The starting design is an antibody Fv that sits against helices and adjoining loops of a DUF3173 domain-containing protein from Lactobacillales, mainly through its heavy chain (HC), with the light chain (LC) alongside.

Target sequence: MQSSVVTKEELIRMGFRPNQAKTILHEARQIMVKNGKKYWANPRLQVAPRAIIEDVILGIPLDKGDNDDCN

Starting design: VH: EVQLVQSGAEVKKPGSSVKVSCKASGGTFRNLGISWVRQAPGQGLEWMGGISPILDIINYAQKFQGRVTITADESTSTAYMELSSLRSEDTAVYYCARQMGLGWISYFVSWGQGTLVTVSS VL: NFMLTQPHSVSESPGKTVTISCTRSSGSIDSNFVYWYQQRPGSAPTTVIYRDNKYPSGVPDRFSGSIDSSSNSASLTISGLKTEDEADYYCQSYDSSLSSVVFGGGTKLTVL

Modelled complex:
């Protein structure tokens, strides 16, 4: 089950640092605003659209980032 | 799935310019970052610059600043790279690639087939 | 600015494991993510490691990436080597101060 929005905590679970996660969410919201979706200009929003993060910013599904690896 | 198709091979004389095209399909073009990477015969990959229409950003590698111009035409879903004042050492395969993300994320997820540019007198 | 240094070539037998290193010359390897590309002869590169140790769709799980902060390096490890893995491999990172992509010099993998 996968939400249509992404939280900071989800990005941190993928291994992004807190400031990186915050920046990813902000940039995804700004892309929505530049595409005419003014709802996302709200500065109080803490989430961003999953599709934009996966398709425009990361280029990979977020669930693929949960693979088992050796750090 | 974004596919990138580049213009055909070119033979150029020293001192001239070349403009290589990169047509994108399978996505919303203005949301695509497009970078240009070249590879001289037997050599490694060398980033030249990139453009993001939605972010309104163009960046050039310092080595090519002043000789390279990167543009995008949203109406045709095509990015262009023009390299001027060509020299023999500019002989290379020029790739366009879809560049993902933010600066510190920046990587390439799909590549064009490459365009051979040969500079010879 | 910084450079990413890779061995010029590595070789190993089918079924074995190989590791390709990628060492950052200045600043921390942890400052920006490291990505890996495979380029077979005559072909465009393809992405094999998204970020240090994450995989794009379709990449076999025998490919893995890692970061070693103490040696300031990234590594690509390929286990169960197949002849189809014979290719050039490039690491890549980003220089935030120059807003520039940085590639390693490339490593030719030969599968004997």

Numbering is sequential along each chain; binder residues carry HC or LC, and all others belong to the target. In CDR-H3, HC Met100, HC Leu102, HC Trp104 and HC Ile105 cover a largely hydrophobic surface including Phe16, Ile24 and Val56 to Leu58, while HC Arg98, HC Gly101 and HC Tyr107 hydrogen-bond to the target backbone from Asp55 to Leu58. CDR-H1 and CDR-H2 meet the helix bearing Ile31, Lys34 and Asn35, and the light chain reaches Met14, Phe16 and Ile60. All structures and binding effects described here are predicted by computation rather than measured at the bench.

In the first trial, with glycine in place of LC Ser57, computed binding goes up. This CDR-L2 serine only grazes target Lys64, and glycine makes no lasting contact, so the contacts do not explain the gain. The variant becomes the current lead.

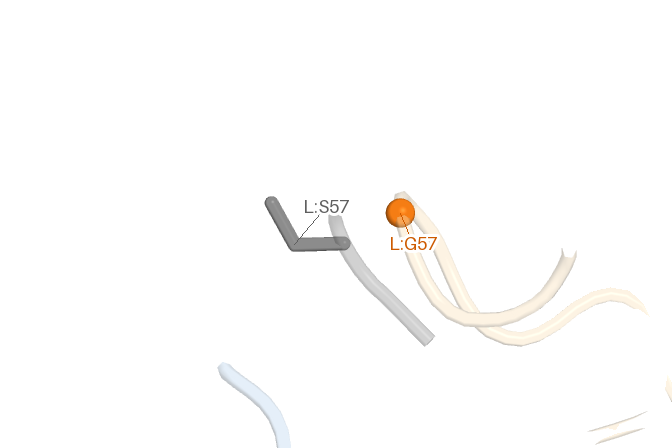
Glycine (orange) in place of LC Ser57 (gray), with the old binder laid onto the new pose and no target residue (blue in other close-ups) near enough to draw. Throughout, dashed lines are the polar contacts of just the one model drawn; some don't hold up in repeat predictions, and the text doesn't count them.

Phenylalanine in place of HC Leu102 comes together with leucine in place of HC Ile105, and computed binding goes up. The aromatic ring keeps the old contacts with Glu27 and Ile57 and extends to Thr23 and Ile24, plausibly filling the surface more completely. HC Leu105 adds Leu58 to its predecessor's Phe16 and Ile24. Elsewhere, CDR-H1 gains hydrogen bonds to Lys34 and Asn35, while HC Gly101 loses its bond to Val56. This trial alone cannot divide the credit, and both substitutions are carried forward.

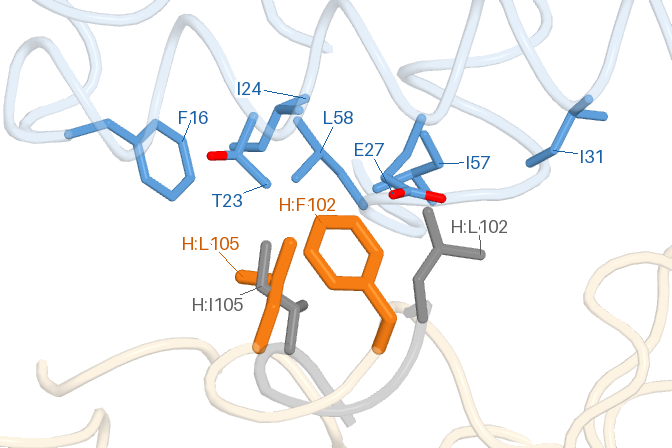
Phenylalanine in place of HC Leu102 and leucine in place of HC Ile105, among target Phe16, Thr23, Ile24, Glu27, Ile57 and Leu58.

Computed binding goes down with leucine back in place of HC Phe102. The smaller side chain holds Glu27 and Ile57 but gives up Thr23 and Ile24, and HC Leu105 parts from Leu58. The reversal shows that phenylalanine contributes in its own right, probably through its broader reach, and it stays.

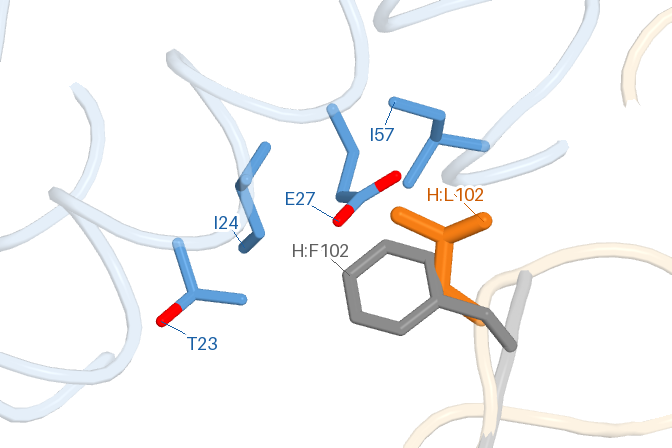
Leucine in place of HC Phe102, beside target Thr23, Ile24, Glu27 and Ile57.

With proline in place of HC Ile54, in CDR-H2, computed binding goes up. Isoleucine lies against Ile31 and Lys34, with a backbone hydrogen bond to the latter; proline rests on Lys34 and Asn35. Although some contacts elsewhere lapse, HC Pro53 now meets Val56 and HC Asp56 forms a salt bridge with Lys34. Proline's restricted backbone may favor a loop shape that brings these neighbours into play. It joins the current lead.

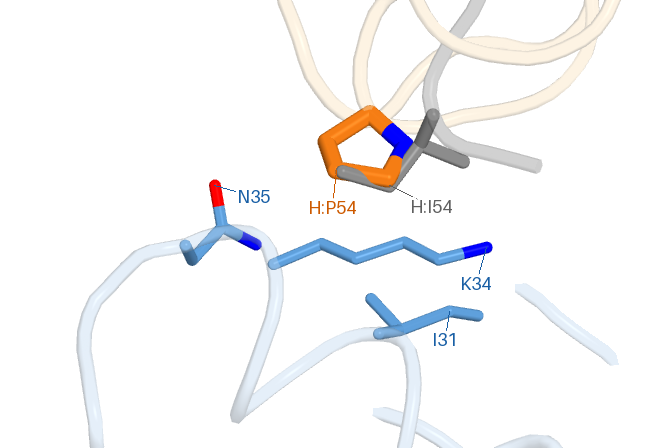
Proline in place of HC Ile54, with target Ile31, Lys34 and Asn35.

Isoleucine in place of HC Gly101 sends computed binding sharply down. In the current lead, this glycine bonds backbone to backbone with both Val56 and Ile57. Isoleucine exchanges those bonds for packing against Glu27 and Ile57, and HC Phe102 loses Thr23, Ile24 and Glu27. A bulky side chain here seems to prevent the close approach that glycine allows.

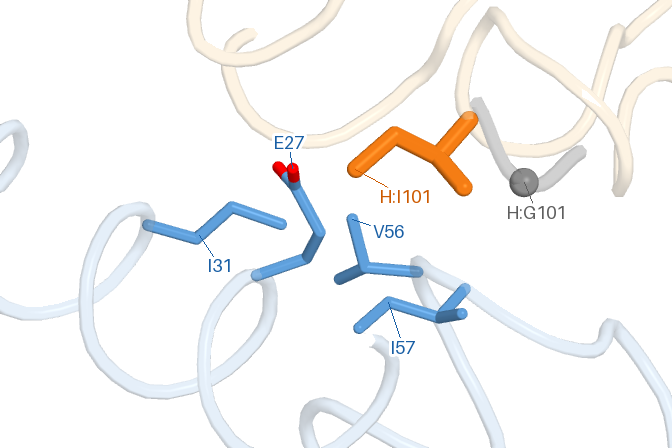
Isoleucine in place of HC Gly101, near target Glu27, Ile31, Val56 and Ile57.

When phenylalanine in place of HC Met100 is paired with isoleucine in place of HC Leu105, computed binding goes down. The ring retains methionine's contacts with Val56 and Gly59 but trades Ile57 for Asp55 and Leu58. HC Ile105, which branches closer to the backbone than leucine, keeps Phe16 and trades Ile24 for Ile57. Either change could be responsible on this evidence, and neither is kept.

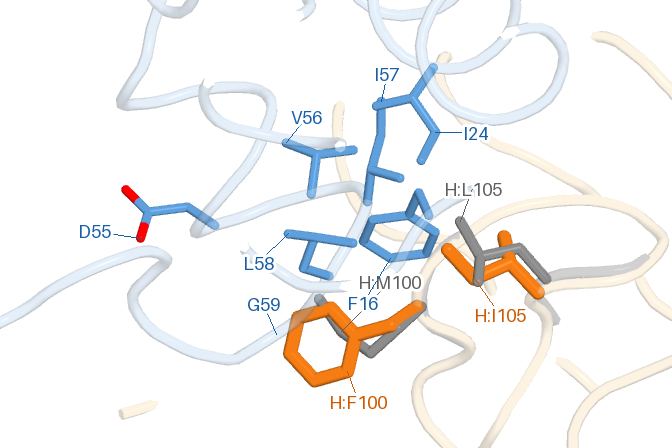
Phenylalanine in place of HC Met100 and isoleucine in place of HC Leu105, with target Phe16, Ile24 and Asp55 to Gly59.

The next trial puts valine in place of HC Ile57 and serine in place of HC Tyr107; computed binding goes down. The CDR-H2 isoleucine merely brushes Lys34, whereas the tyrosine both leans on Leu58 and hydrogen-bonds to its backbone. Neither replacement holds a steady contact. Losing the tyrosine is the likelier cause, though the substitutions are not separated.

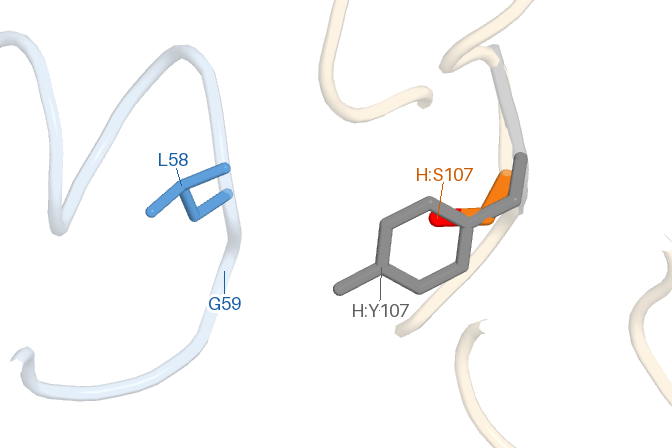
Serine in place of HC Tyr107, beside target Leu58 and Gly59.

Tried alone, phenylalanine in place of HC Met100 leaves computed binding about level. It spans Asp55 to Gly59, where methionine touches Val56, Ile57 and Gly59, yet the wider coverage brings no evident benefit, and the current lead keeps methionine. Since either large hydrophobic residue serves, the earlier paired loss points toward isoleucine in place of HC Leu105.

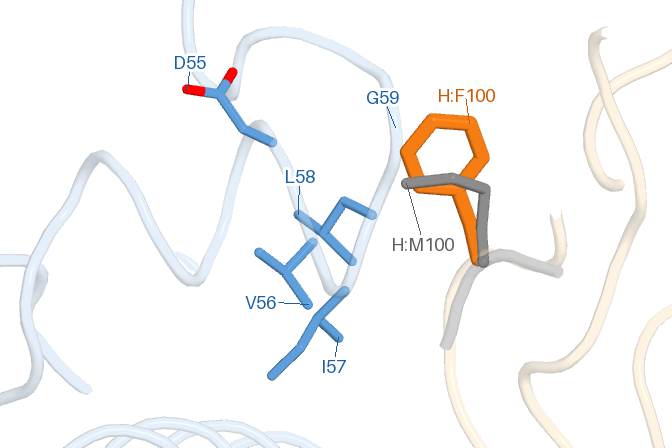
Phenylalanine in place of HC Met100, along target Asp55 to Gly59.

With phenylalanine in place of HC Tyr107 and alanine in place of LC Gly57, computed binding goes down. The ring still meets Leu58 but lacks the hydroxyl that bonds to its backbone, and HC Met100 loses Gly59. The light-chain position has no persistent contact either way. The missing hydrogen bond is a reasonable explanation, but alanine may share the blame, since this light-chain site has already mattered without a firm contact.

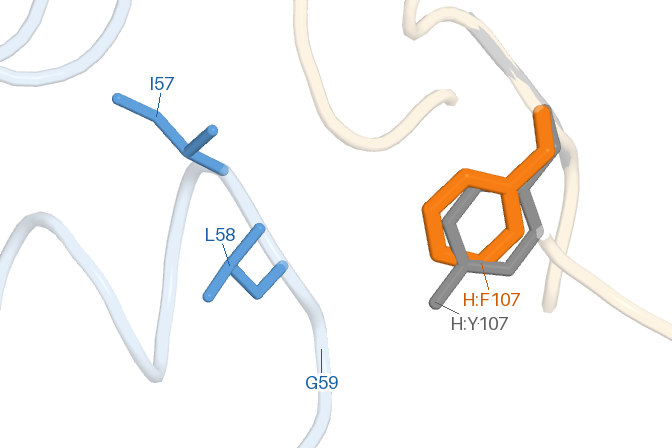
Phenylalanine in place of HC Tyr107, with target Ile57, Leu58 and Gly59.

Tryptophan in place of HC Asp56, combined with valine in place of HC Tyr107, takes computed binding far down. The side chains that supply the Lys34 salt bridge and the Leu58 hydrogen bond are both gone. The variant cannot be placed reliably on the target, so its new contacts are unknown.

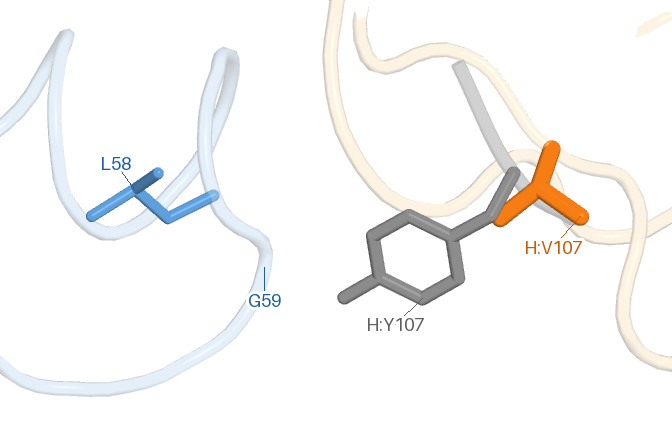
Valine in place of HC Tyr107, near target Leu58 and Gly59.

On its own, tryptophan in place of HC Asp56 also drives computed binding steeply down. Again no dependable pose emerges. This substitution is enough for a large loss even with HC Tyr107 intact, presumably because a bulky, neutral ring cannot replace a carboxylate paired with Lys34.

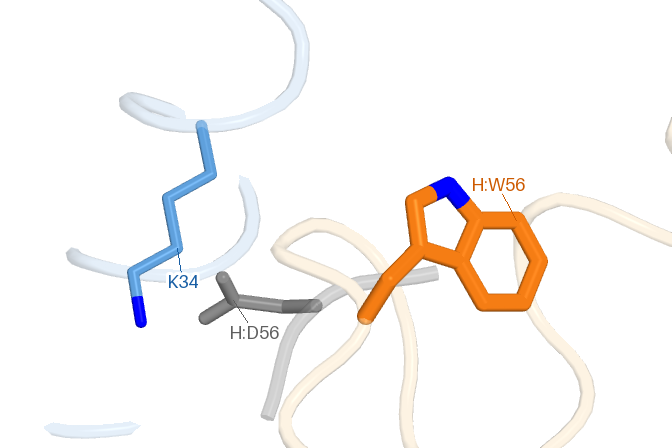
Tryptophan in place of HC Asp56, laid onto the earlier design's pose beside target Lys34.

For alanine in place of HC Phe102 together with histidine in place of LC Lys54, computed binding goes down markedly. Alanine reaches only Glu27, abandoning Thr23, Ile24 and Ile57, and HC Met100 also loses Ile57. In CDR-L2, lysine and histidine alike only skim Met14. The lost hydrophobic packing probably dominates, consistent with the leucine reversal, although histidine is not tested separately.

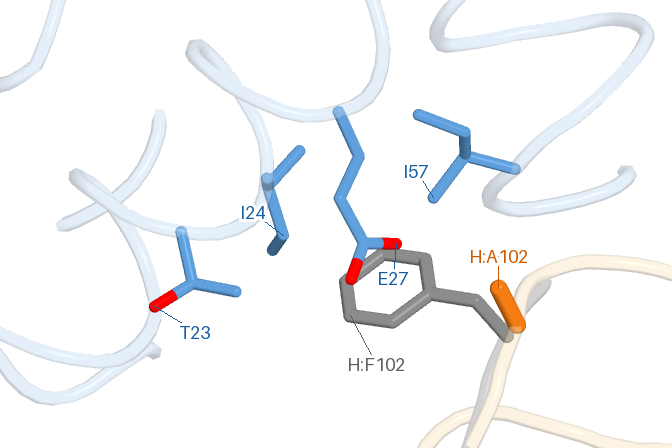
Alanine in place of HC Phe102, facing target Thr23, Ile24, Glu27 and Ile57.

Arginine in place of HC Asp56 brings computed binding down a long way. It still lies against Lys34, but a positive group now replaces the negative partner of the salt bridge. HC Pro54 also loses Asn35, and HC Met100 loses Ile57. Taken with the tryptophan result, this suggests that the site favors a small, acidic side chain.

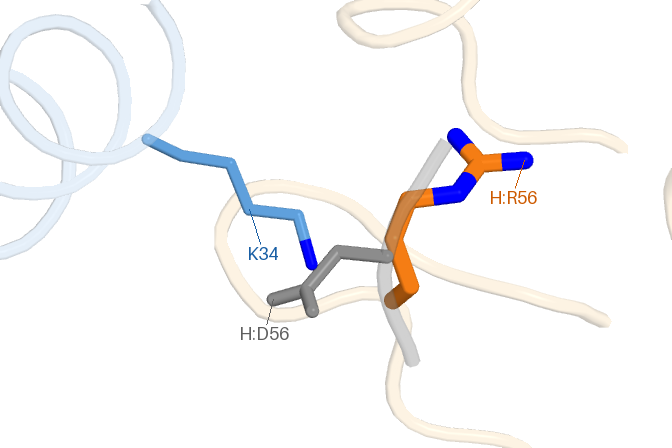
Arginine in place of HC Asp56, next to target Lys34.

When isoleucine in place of HC Pro54 accompanies arginine in place of HC Asp56, computed binding again goes far down. Isoleucine shifts the packing from Lys34 and Asn35 to Ile31 and Val56 and makes a backbone hydrogen bond to Asn35, while arginine bonds to the backbone of Lys34. These new contacts apparently cannot make up for the salt bridge.

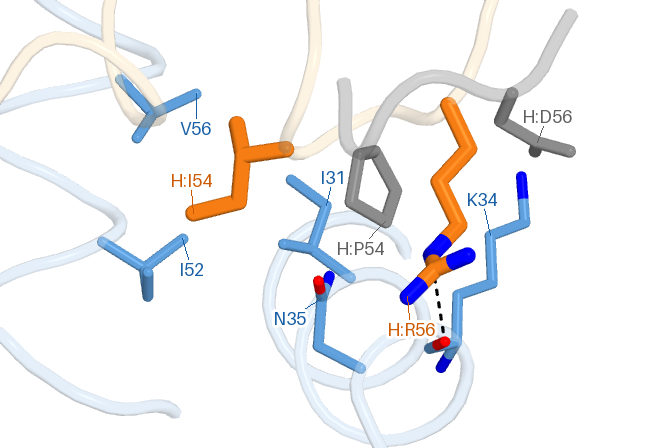
Isoleucine in place of HC Pro54 and arginine in place of HC Asp56, among target Ile31, Lys34, Asn35 and Val56.

With glutamine in place of HC Tyr107, computed binding goes down heavily. Glutamine preserves the hydrogen bond to the Leu58 backbone but not the packing against that residue, and HC Pro54 loses Asn35. The bond alone therefore seems insufficient. The contacts do not explain why this loss exceeds that of the serine-containing variant, which keeps neither interaction.

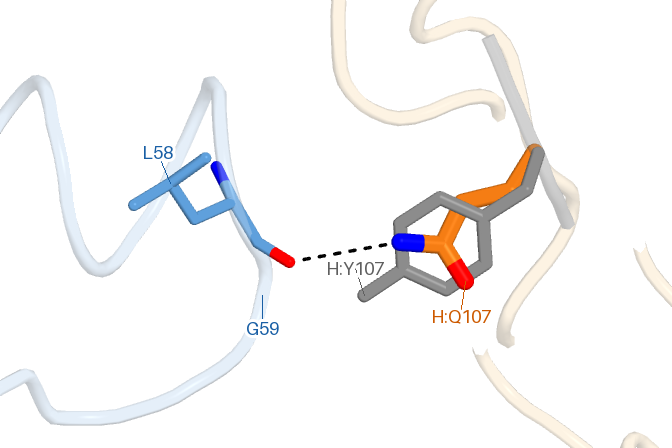
Glutamine in place of HC Tyr107, beside target Leu58 and Gly59.

Leucine in place of HC Gly101 pushes computed binding far down. Like isoleucine, it touches Glu27 and Ile57 at the expense of the backbone bonds, and here HC Phe102 comes away from Thr23, Ile24 and Ile57. That both isomers fare so poorly implicates bulk more than the position of the branch.

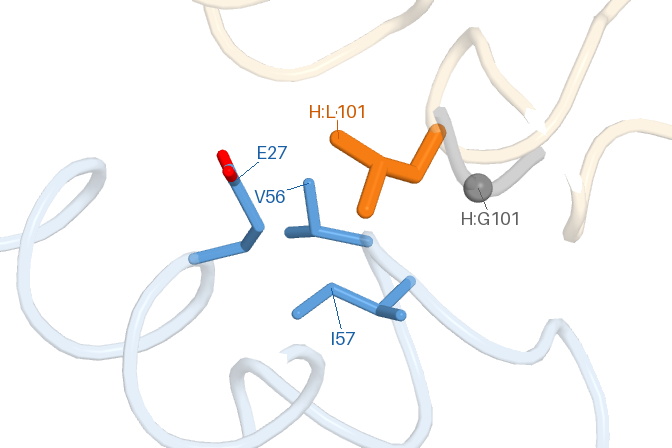
Leucine in place of HC Gly101, with target Glu27, Val56 and Ile57.

Serine in place of HC Asn31 is tried with tryptophan in place of HC Gly101, and computed binding goes down severely. The original residues hydrogen-bond to Asn35 and to the Val56 and Ile57 backbone, respectively; the variant's pose is too uncertain to assign contacts. Crowding by tryptophan would fit the other replacements of this glycine, but serine's share is unknown.

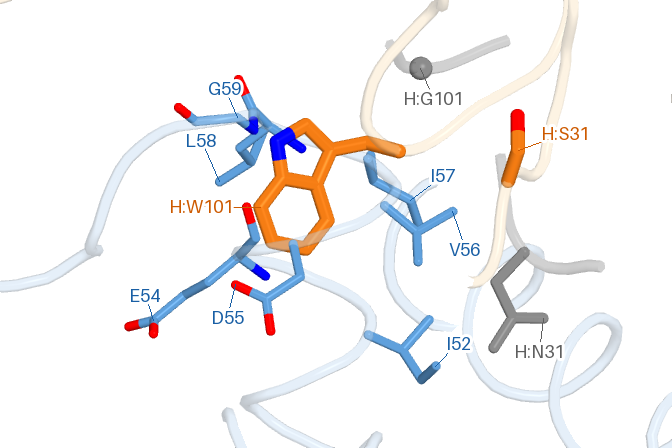
Tryptophan in place of HC Gly101 and serine in place of HC Asn31, laid onto the earlier design's pose near target Ile52 and Glu54 to Gly59.

With threonine in place of HC Arg30, in CDR-H1, computed binding goes down sharply. The long arginine side chain hydrogen-bonds to Asn35, whereas threonine, probably too short to reach, finds no stable partner. HC Pro54 also loses Asn35 and HC Met100 loses Ile57, suggesting that the arginine helps seat the neighbouring loops.

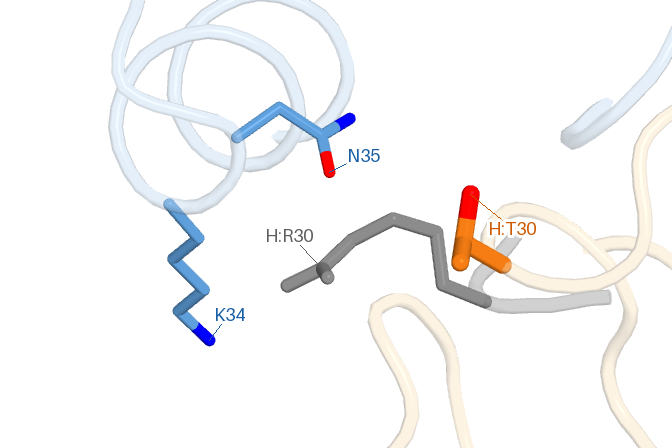
Threonine in place of HC Arg30, near target Lys34 and Asn35.

The best design of the series is thus the lead from the fourth trial, with proline in place of HC Ile54, phenylalanine in place of HC Leu102, leucine in place of HC Ile105 and glycine in place of LC Ser57. Its computed binding is far above that of the start, and its interface is confidently predicted.

Final design: VH: EVQLVQSGAEVKKPGSSVKVSCKASGGTFRNLGISWVRQAPGQGLEWMGGISPPLDIINYAQKFQGRVTITADESTSTAYMELSSLRSEDTAVYYCARQMGFGWLSYFVSWGQGTLVTVSS VL: NFMLTQPHSVSESPGKTVTISCTRSSGSIDSNFVYWYQQRPGSAPTTVIYRDNKYPGGVPDRFSGSIDSSSNSASLTISGLKTEDEADYYCQSYDSSLSSVVFGGGTKLTVL

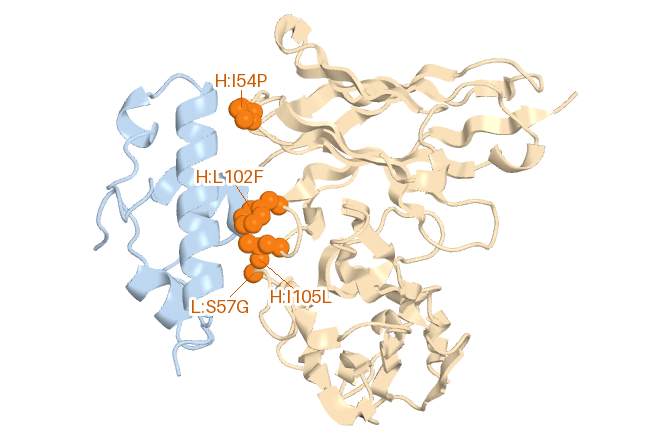
The whole final complex, with the target pale blue, the binder pale orange and side chains that differ from the start as orange spheres.

Against this target, the predictions favor a CDR-H3 that combines close backbone pairing with broad hydrophobic cover. HC Gly101 lets the loop pair with Val56 and Ile57, the ring of HC Phe102 spans Thr23, Ile24, Glu27 and Ile57, and HC Tyr107 offers Leu58 both a ring and a hydrogen-bond donor. HC Leu105 appears preferable to isoleucine over Phe16 and Ile24, while HC Met100 can give way to phenylalanine. HC Arg98, HC Trp104, LC Phe33, LC Tyr50 and LC Arg51 also line the interface, but their preferences are untested.

At Lys34 and Asn35, the predictions favor polar partners: an acidic HC Asp56, apparently positioned with help from HC Pro54, and a long hydrogen-bond donor in HC Arg30. LC Gly57 is also preferred, for reasons the contacts do not reveal. The changes to avoid, because they cost the most predicted binding, are adding bulk at HC Gly101, putting a large neutral or positive residue at HC Asp56, shortening HC Arg30, and giving up the ring of HC Tyr107 for glutamine or, most probably, that of HC Phe102 for alanine.